Student: The target is an AlpA family phage regulatory protein from Enterobacterales.

Target sequence: MKAQNHSLSALPTTGMIRPKNLALLLGISESTIWRKVKNGTLPRPIKLSERVSAFDAIEINHWLVECRGETL

Starting nanobody, numbered sequentially: QVQLAESGGGLVQAGGSLRLSCAASGRVSRIYHMGWFRQAPGKERDFVAGIIIVLDTTYYADSVKGRFTITRDNYKNTLYLQMDSLKPEDTAVYYCKGFYFDSSDDDFLFVWGQGTLVTVSS

The predicted pose of the binder on its target:
Amino acid sequence: MKAQNHSLSALPTTGMIRPKNLALLLGISESTIWRKVKNGTLPRPIKLSERVSAFDAIEINHWLVECRGETL
Amino acid sequence: QVQLAESGGGLVQAGGSLRLSCAASGRVSRIYHMGWFRQAPGKERDFVAGIIIVLDTTYYADSVKGRFTITRDNYKNTLYLQMDSLKPEDTAVYYCKGFYFDSSDDDFLFVWGQGTLVTVSS
């Protein structure tokens, strides 16, 4: 079973990422996503409606790049 | 907690090649990026090359572009640095750095290896 190839393991570079999908892509639980948003570790999502929030893929990519270069 | 172990360093003549390995071990299922840094004697630690795994994106310092190539073995959680056309200026201790989520600490952590020495003689 090779469903976890290169394209499935990569975060989108544009658009919106639902919290469930971000959790899957990062390999952590949705509750961990929300704890890290609450404490400022992860970027805040955008409210698309009263019941729907999603993360901006550009902001998530930027967060990952900043973590890479933190010691340089 | 994740641990990184570098290997493959050694003495090589200018123009030669080496392949460095960085093996990740421990109780982590997700590493978000891994990279190579180097520190020459009396110099600061400099970025060499890396991959942001979840973006499937590789990066190279200008001084090594075209000579060094990053590859990965996802099955073994191992990052490789193929170093070709080596120059005396490439002499340094090479360090592996990783960024991962540690479920025990409930936090995103950085980890460094202990380094492997590369010496390039003229």
């Amino acid at each position: 079973m090779k469903a976890q190839n290169h394209s499935l393991s990569a975060l989108p570079t544009t658009g919106m990422i639902r919290p469930k999908n971000l959790a899957l892509l990062l390999g952590i639980s949705e509750s961990t996503i929300w704890r890290k948003v609450k404490n400022g570790t992860l970027p805040r999502p955008i409210k698309l409606s009263e019941r729907v929030s999603a993360f901006d893929a550009i902001e998530i990519n930027h967060w990952l790049v900043e973590c890479r270069g933190e010691t340089l | 907690q994740v641990q990184l172990a570098e290997s493959g360093g050694g003495l090589v003549q200018a123009g030669g090649s080496l392949r460095l390995s960085c093996a990740a071990s421990g109780r982590v299922s997700r590493i978000y990026h891994m990279g190579w840094f180097r520190q020459a004697p009396g110099k600061e630690r400099d970025f060499v090359a890396g991959i942001i795994i979840v973006l499937d994106t590789t990066y190279y310092a200008d001084s090594v572009k075209g000579r060094f190539t990053i590859t990965r073995d996802n099955y073994k959680n191992t990052l490789y640095l193929q170093m070709d056309s080596l120059k005396p200026e490439d002499t340094a201790v090479y360090y592996c750095k990783g960024f991962y989520f540690d479920s025990s600490d409930d936090d995103f952590l950085f980890v460094w290896g202990q380094g492997t020495l590369v010496t390039v003689s003229s």

Tutor: Every structure and binding outcome here is a computational prediction, not a measurement.

Student: The first step makes R30->H, V54->W and D106->N in the binder. On the target, R30 touches G27, V54 meets L11 and L64, and D106 forms salt bridges with R35 and K36. What happens?

Tutor: A large loss is predicted, with no reliable pose. Tryptophan may crowd the site, and asparagine cannot form salt bridges.

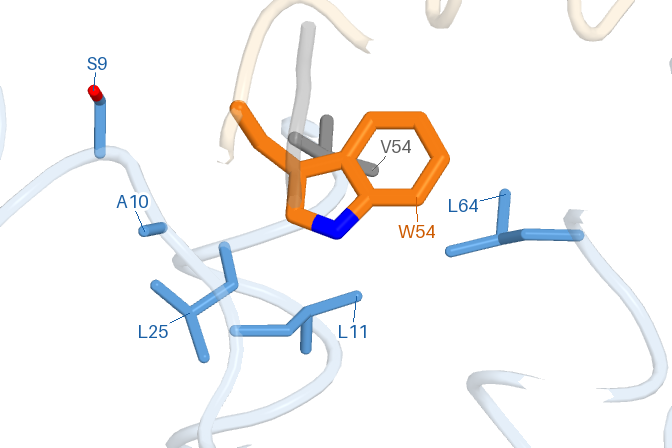
V54->W overlaid on the earlier pose near target L11 and L64, with the old side chain gray, the new orange and target residues blue. In every panel, a dashed line is a polar contact in that particular model; some don't hold up in repeat predictions, and the text doesn't count them.

Student: What about Y32->L, H33->N and F110->H? The original residues contact target L26, R68 and C67, respectively, the first two also hydrogen-bonding to backbone.

Tutor: This is computed to be strongly unfavorable. L32 keeps only its packing, N33 bonds to target L64's backbone instead, and H110 makes glancing contact. Weakened contact with R68 may contribute.

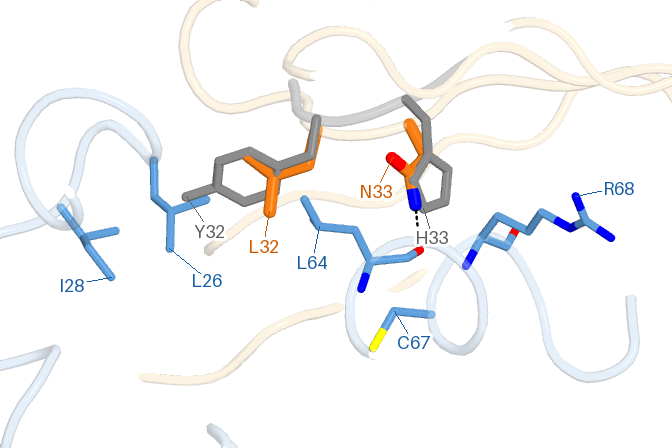
H33->N and Y32->L near target L26, L64 and R68.

Student: Suppose H33->N and F110->H come with L55->S, where the CDR2 leucine packs against target L11, N61 and L64?

Tutor: That is predicted to be highly deleterious, and the binder has no dependable placement. Serine may be too small to replace those contacts.

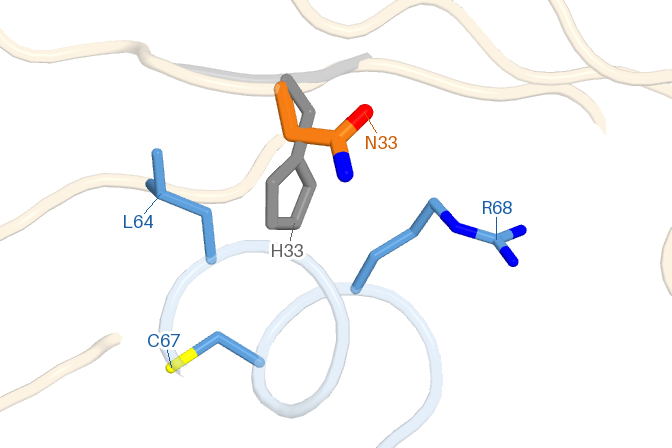
H33->N overlaid on the earlier pose near target L64, C67 and R68.

Student: And L55->V with F101->E, whose CDR3 ring rests on target I28 and T32?

Tutor: The pair gives a predicted loss. The binder shifts, with V55 grazing target T13 and E101 grazing L8 to A10. A charge may sit poorly beside nonpolar I28.

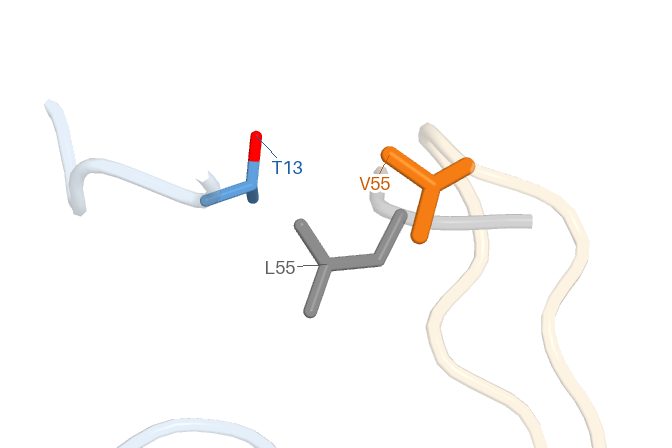
L55->V near target T13, with the old binder overlaid on the new pose.

Student: Next come H33->F, at the contact with target R68, and F108->W, whose ring lies against target K36, T41 and W63.

Tutor: The predicted loss is large, and no convincing complex emerges. Phenylalanine forfeits a hydrogen bond, while tryptophan may overfill its space.

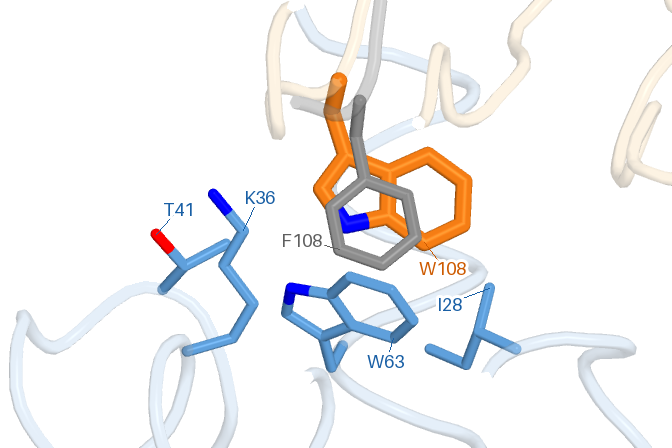
F108->W overlaid on the earlier pose near target K36, T41 and W63.

Student: How about V54->L and L55->N? Both old residues pack on target L11 and L64, and V54 shares a backbone hydrogen bond with L11.

Tutor: These are predicted to be beneficial and enter the running best. L54 keeps that bond, while N55 hydrogen-bonds to target N61 and L11's backbone. Binder Y32 and F99 also reach L64. The amide probably satisfies polar partners that leucine could only cover, though neither substitution is tested alone.

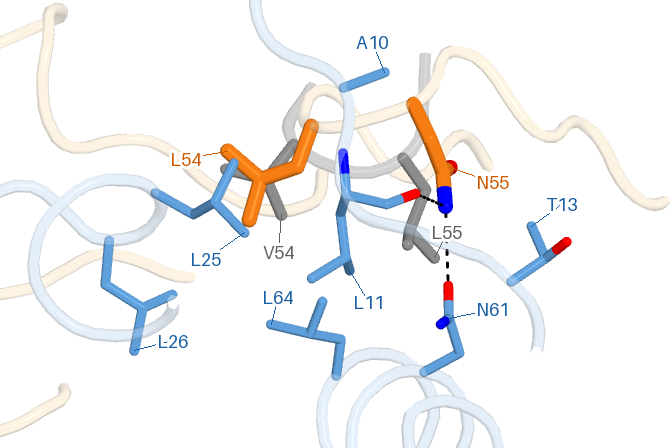
V54->L and L55->N near target L11, N61 and L64.

Student: From there, what of Y32->L, T57->S and F110->H? Y32 contacts target L26 and L64, T57 brushes T13, and F110 covers C67 to G69.

Tutor: The step is computed to be unfavorable. S57 still brushes T13, but L32 lacks tyrosine's hydrogen bond, H110 packs only on C67, and binder F108 leaves target K36. Those losses may add up.

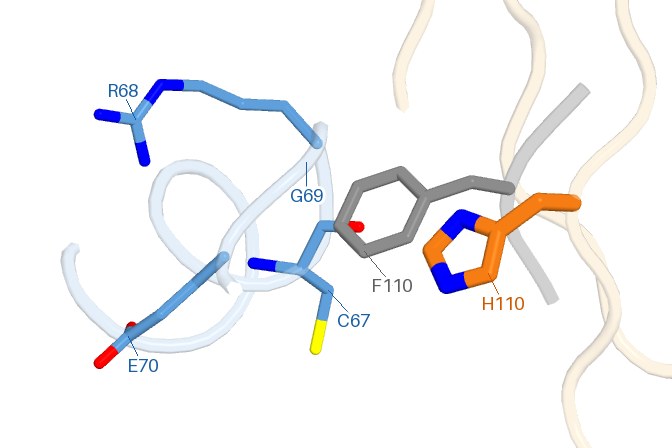
F110->H near target C67, R68 and G69.

Student: Then R30->E and T57->R? R30 now hydrogen-bonds to target G27's backbone, while T57 hardly reaches the target.

Tutor: They are predicted to be very deleterious. In an altered pose, E30 has no lasting contact and R57 skims target I58. Glutamate's side chain cannot donate arginine's hydrogen bond, which may matter.

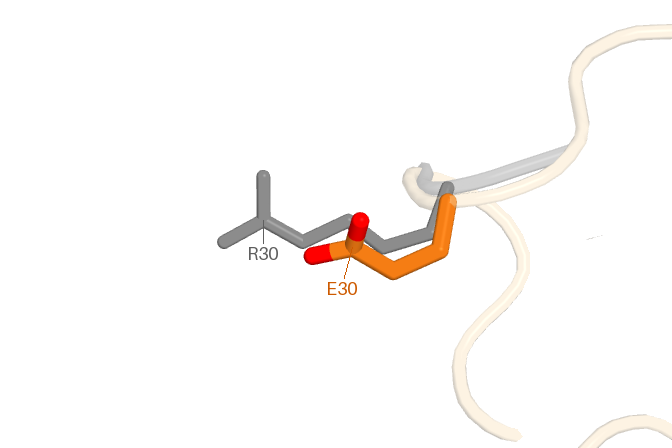
R30->E, with the old binder overlaid on the new pose and no target residue close enough to draw.

Student: Consider Y32->F, N55->P and F110->Y. Y32 bonds to target L26, N55 to L11 and N61, and F110 lies over C67 to G69.

Tutor: A large predicted loss follows, with the pose uncertain. Proline cannot reproduce asparagine's hydrogen bonds and constrains the loop, making it a plausible cause.

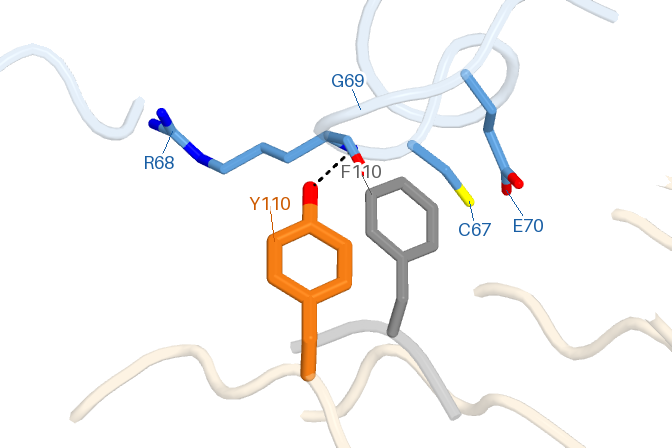
F110->Y near target C67 to E70.

Student: What if L54->I, beside target L11, joins D107->E, at a salt bridge with target K36, and F110->H, by C67?

Tutor: Together they are computed to be unfavorable. Yet I54 adds packing on target L64, E107 keeps the bridge, and H110 bonds to C67's backbone, though it packs less widely. The contacts offer no clear explanation.

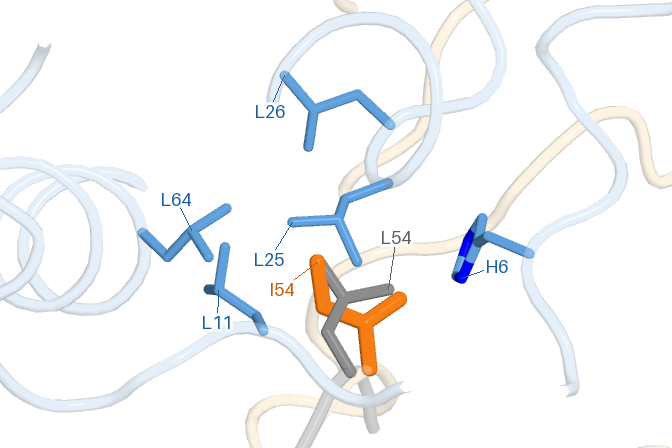
L54->I near target L11 and L64.

Student: And R30->Q, Y32->S and Y59->I, whose original residues meet target G27, L26 and V65, respectively?

Tutor: The predicted loss is severe. The binder repositions, with I59 against target H62 and V65, and both substituted CDR1 residues disengage. Shortening them probably weakens that loop's hold.

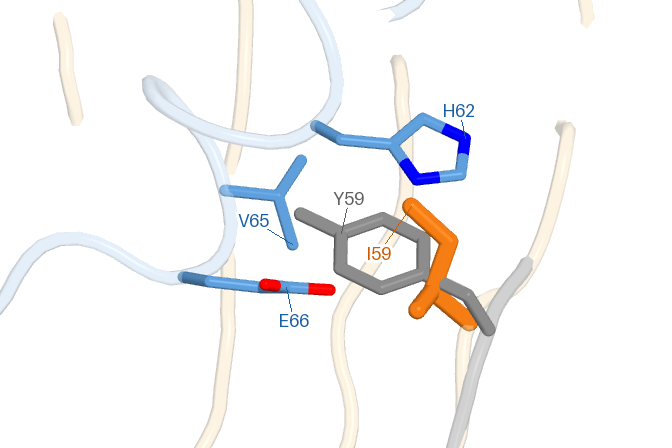
Y59->I near target H62 and V65, with the old binder overlaid on the new pose.

Student: Take Y59->M, against target V65, with D106->Y, at the salt bridges to target R35 and K36.

Tutor: This is predicted to be strongly deleterious, leaving no trustworthy pose. Tyrosine removes a negative charge from a positive patch, a likely cost.

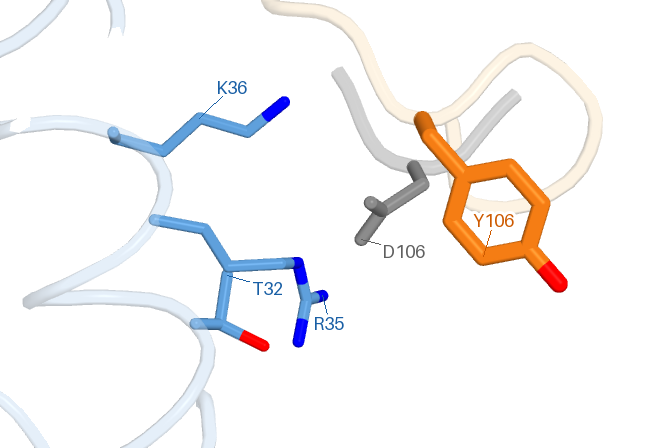
D106->Y overlaid on the earlier pose near target T32, R35 and K36.

Student: How do D107->E and F110->Y fare, replacing the bridge partner of target K36 and the ring over C67 to G69?

Tutor: They are predicted to be neutral, so the running best stands. E107 only grazes K36, while Y110 bonds to C67's backbone and packs on C67 and E70. The effects may cancel.

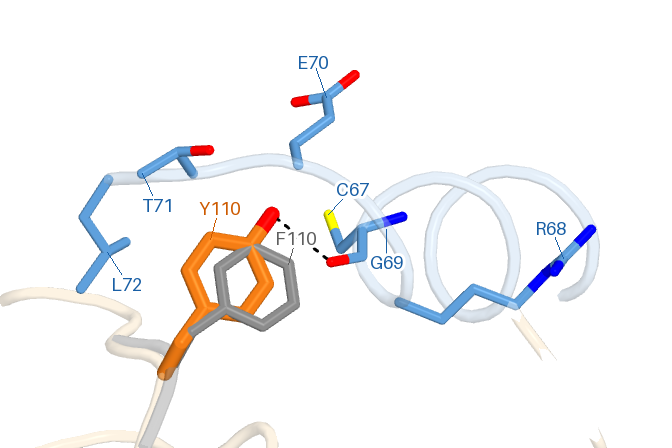
F110->Y near target C67 to L72.

Student: What about H33->D and F101->T? H33 now just brushes target L64 and V65, while F101 packs on I28 and T32.

Tutor: There is a predicted gain, and both are carried forward. D33 forms a salt bridge with target R68, T101 lightly touches L26 and I28, and binder F108 reaches target L42. The charge pairing plausibly outweighs the lost ring, although the substitutions are not separated.

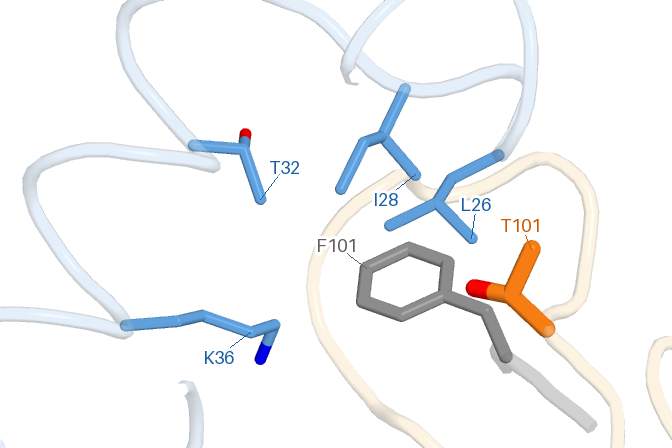
F101->T near target L26, I28 and T32.

Student: On that design, what of S103->A, at a residue without steady contact, and F110->H, against target C67?

Tutor: The pair is computed to be very unfavorable, with no settled pose. The earlier contacts do not explain so large an effect.

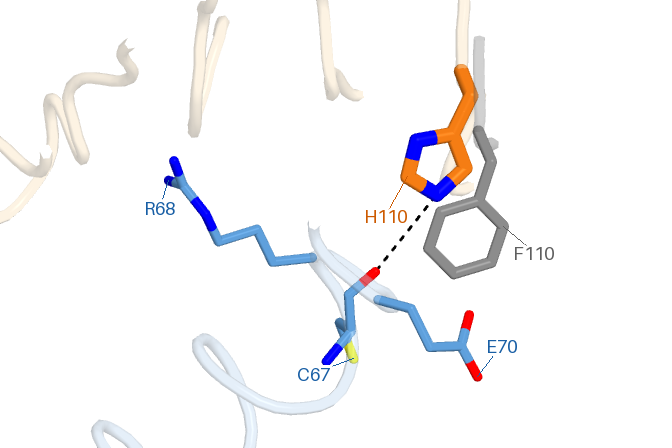
F110->H near target C67, R68 and E70.

Student: Next are N55->I, F99->L and D105->I. N55 bonds to target L11 and N61, F99 packs on W63, L64 and C67, and D105's backbone bonds to R35.

Tutor: A large loss is predicted, and placement is unreliable. Isoleucine cannot make N55's side-chain bonds, and leucine may cover less of F99's hydrophobic patch.

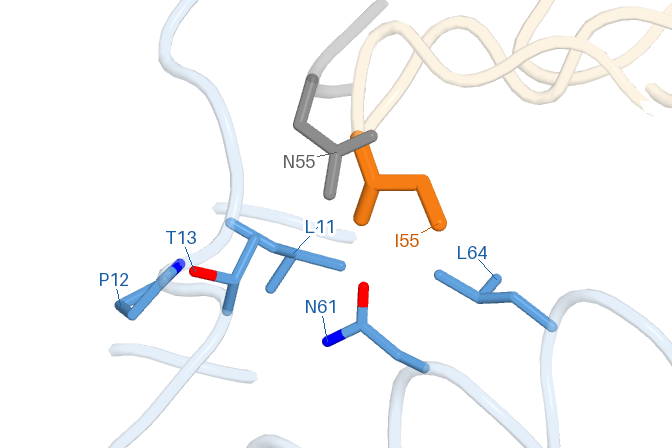
N55->I near target L11, N61 and L64.

Student: And Y32->W, at target L26, with G50->Y and I51->F, both only just reaching target R68?

Tutor: These are predicted to be highly deleterious, without a credible pose. Three enlarged side chains could crowd the interface or disturb the nanobody's fold.

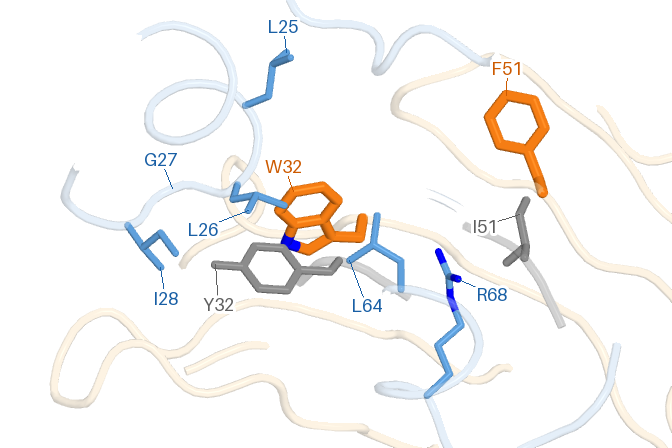
Y32->W and I51->F near target L26, L64 and R68.

Student: Suppose Y100->L, which replaces a residue with no persistent target contact, accompanies F110->H at target C67?

Tutor: That brings a large predicted loss and no clear binding mode. Y100 might support CDR3's shape, but the contacts cannot establish that.

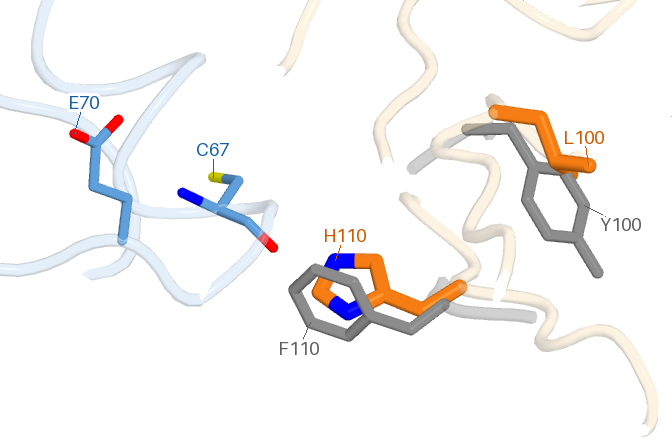
F110->H and Y100->L, with target C67 and E70.

Student: What about Y32->L, D105->I and F110->H? Y32 bonds to and packs on target L26, D105's backbone bonds to R35, and F110 rests on C67.

Tutor: The combination is computed to be favorable and becomes the running best. L32 packs on target L26 and L64, I105 has no stable contact, and H110 grazes C67 and T71. Binder T101 gains a hydrogen bond to L26's backbone, and D106 one to target S29's. CDR3 may be settling differently. Y32->L and F110->H also appear in predicted losses, so their value may depend on context.

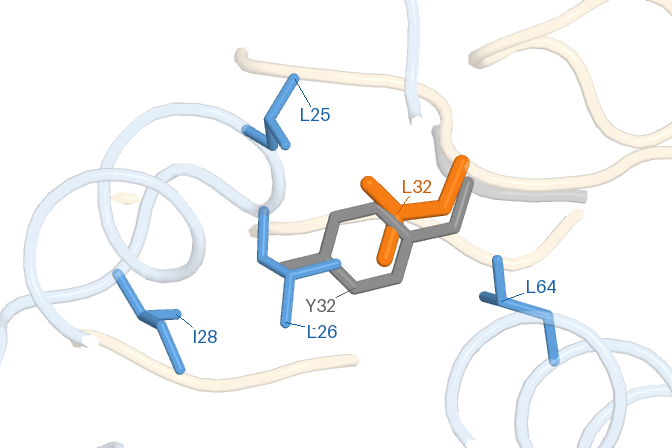
Y32->L near target L25, L26, I28 and L64.

Student: Which design is best overall?

Tutor: That one, with a confidently modelled interface and a large predicted gain over the start. It carries Y32->L, H33->D, V54->L, L55->N, F101->T, D105->I and F110->H.

Final sequence: QVQLAESGGGLVQAGGSLRLSCAASGRVSRILDMGWFRQAPGKERDFVAGIIILNDTTYYADSVKGRFTITRDNYKNTLYLQMDSLKPEDTAVYYCKGFYTDSSIDDFLHVWGQGTLVTVSS

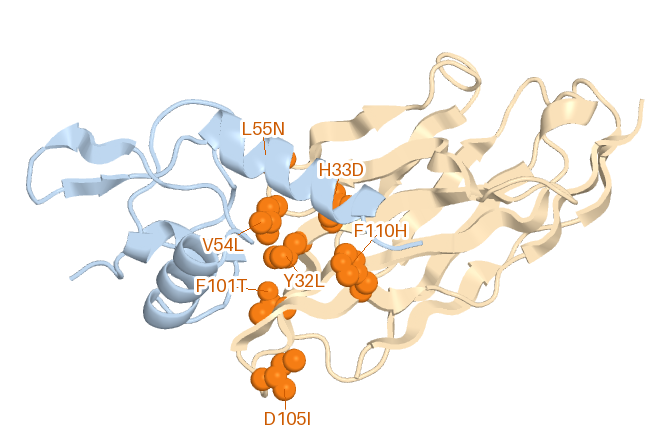
The final complex, with the target pale blue, the binder pale orange and side chains that differ from the start as orange spheres.

Student: So what does this target want from a binder?

Tutor: The predictions favor a hydrophobic center with well-placed polar partners around it. Binder L32, I52, F99 and F108 together cover target L26, I28, W63, L64 and C67, while Y59 packs on V65. At target L11, they favor leucine at binder position 54, with its backbone bond, and asparagine at 55, which also bonds to target N61.

Acidic side chains suit binder positions 33 and 107, pairing with target R68 and K36, and binder F37, F47 and K97 further surround R68. Binder R30 bonds to the backbone of target L24 and L25, T101 to that of L26, and D106 to S29 and T32.

The predictions argue against tryptophan at binder positions 32, 54 or 108, added bulk at 50 and 51, proline or isoleucine at 55, and replacing R30 or D106. Each of those substitutions comes with others, so these cautions remain inferences.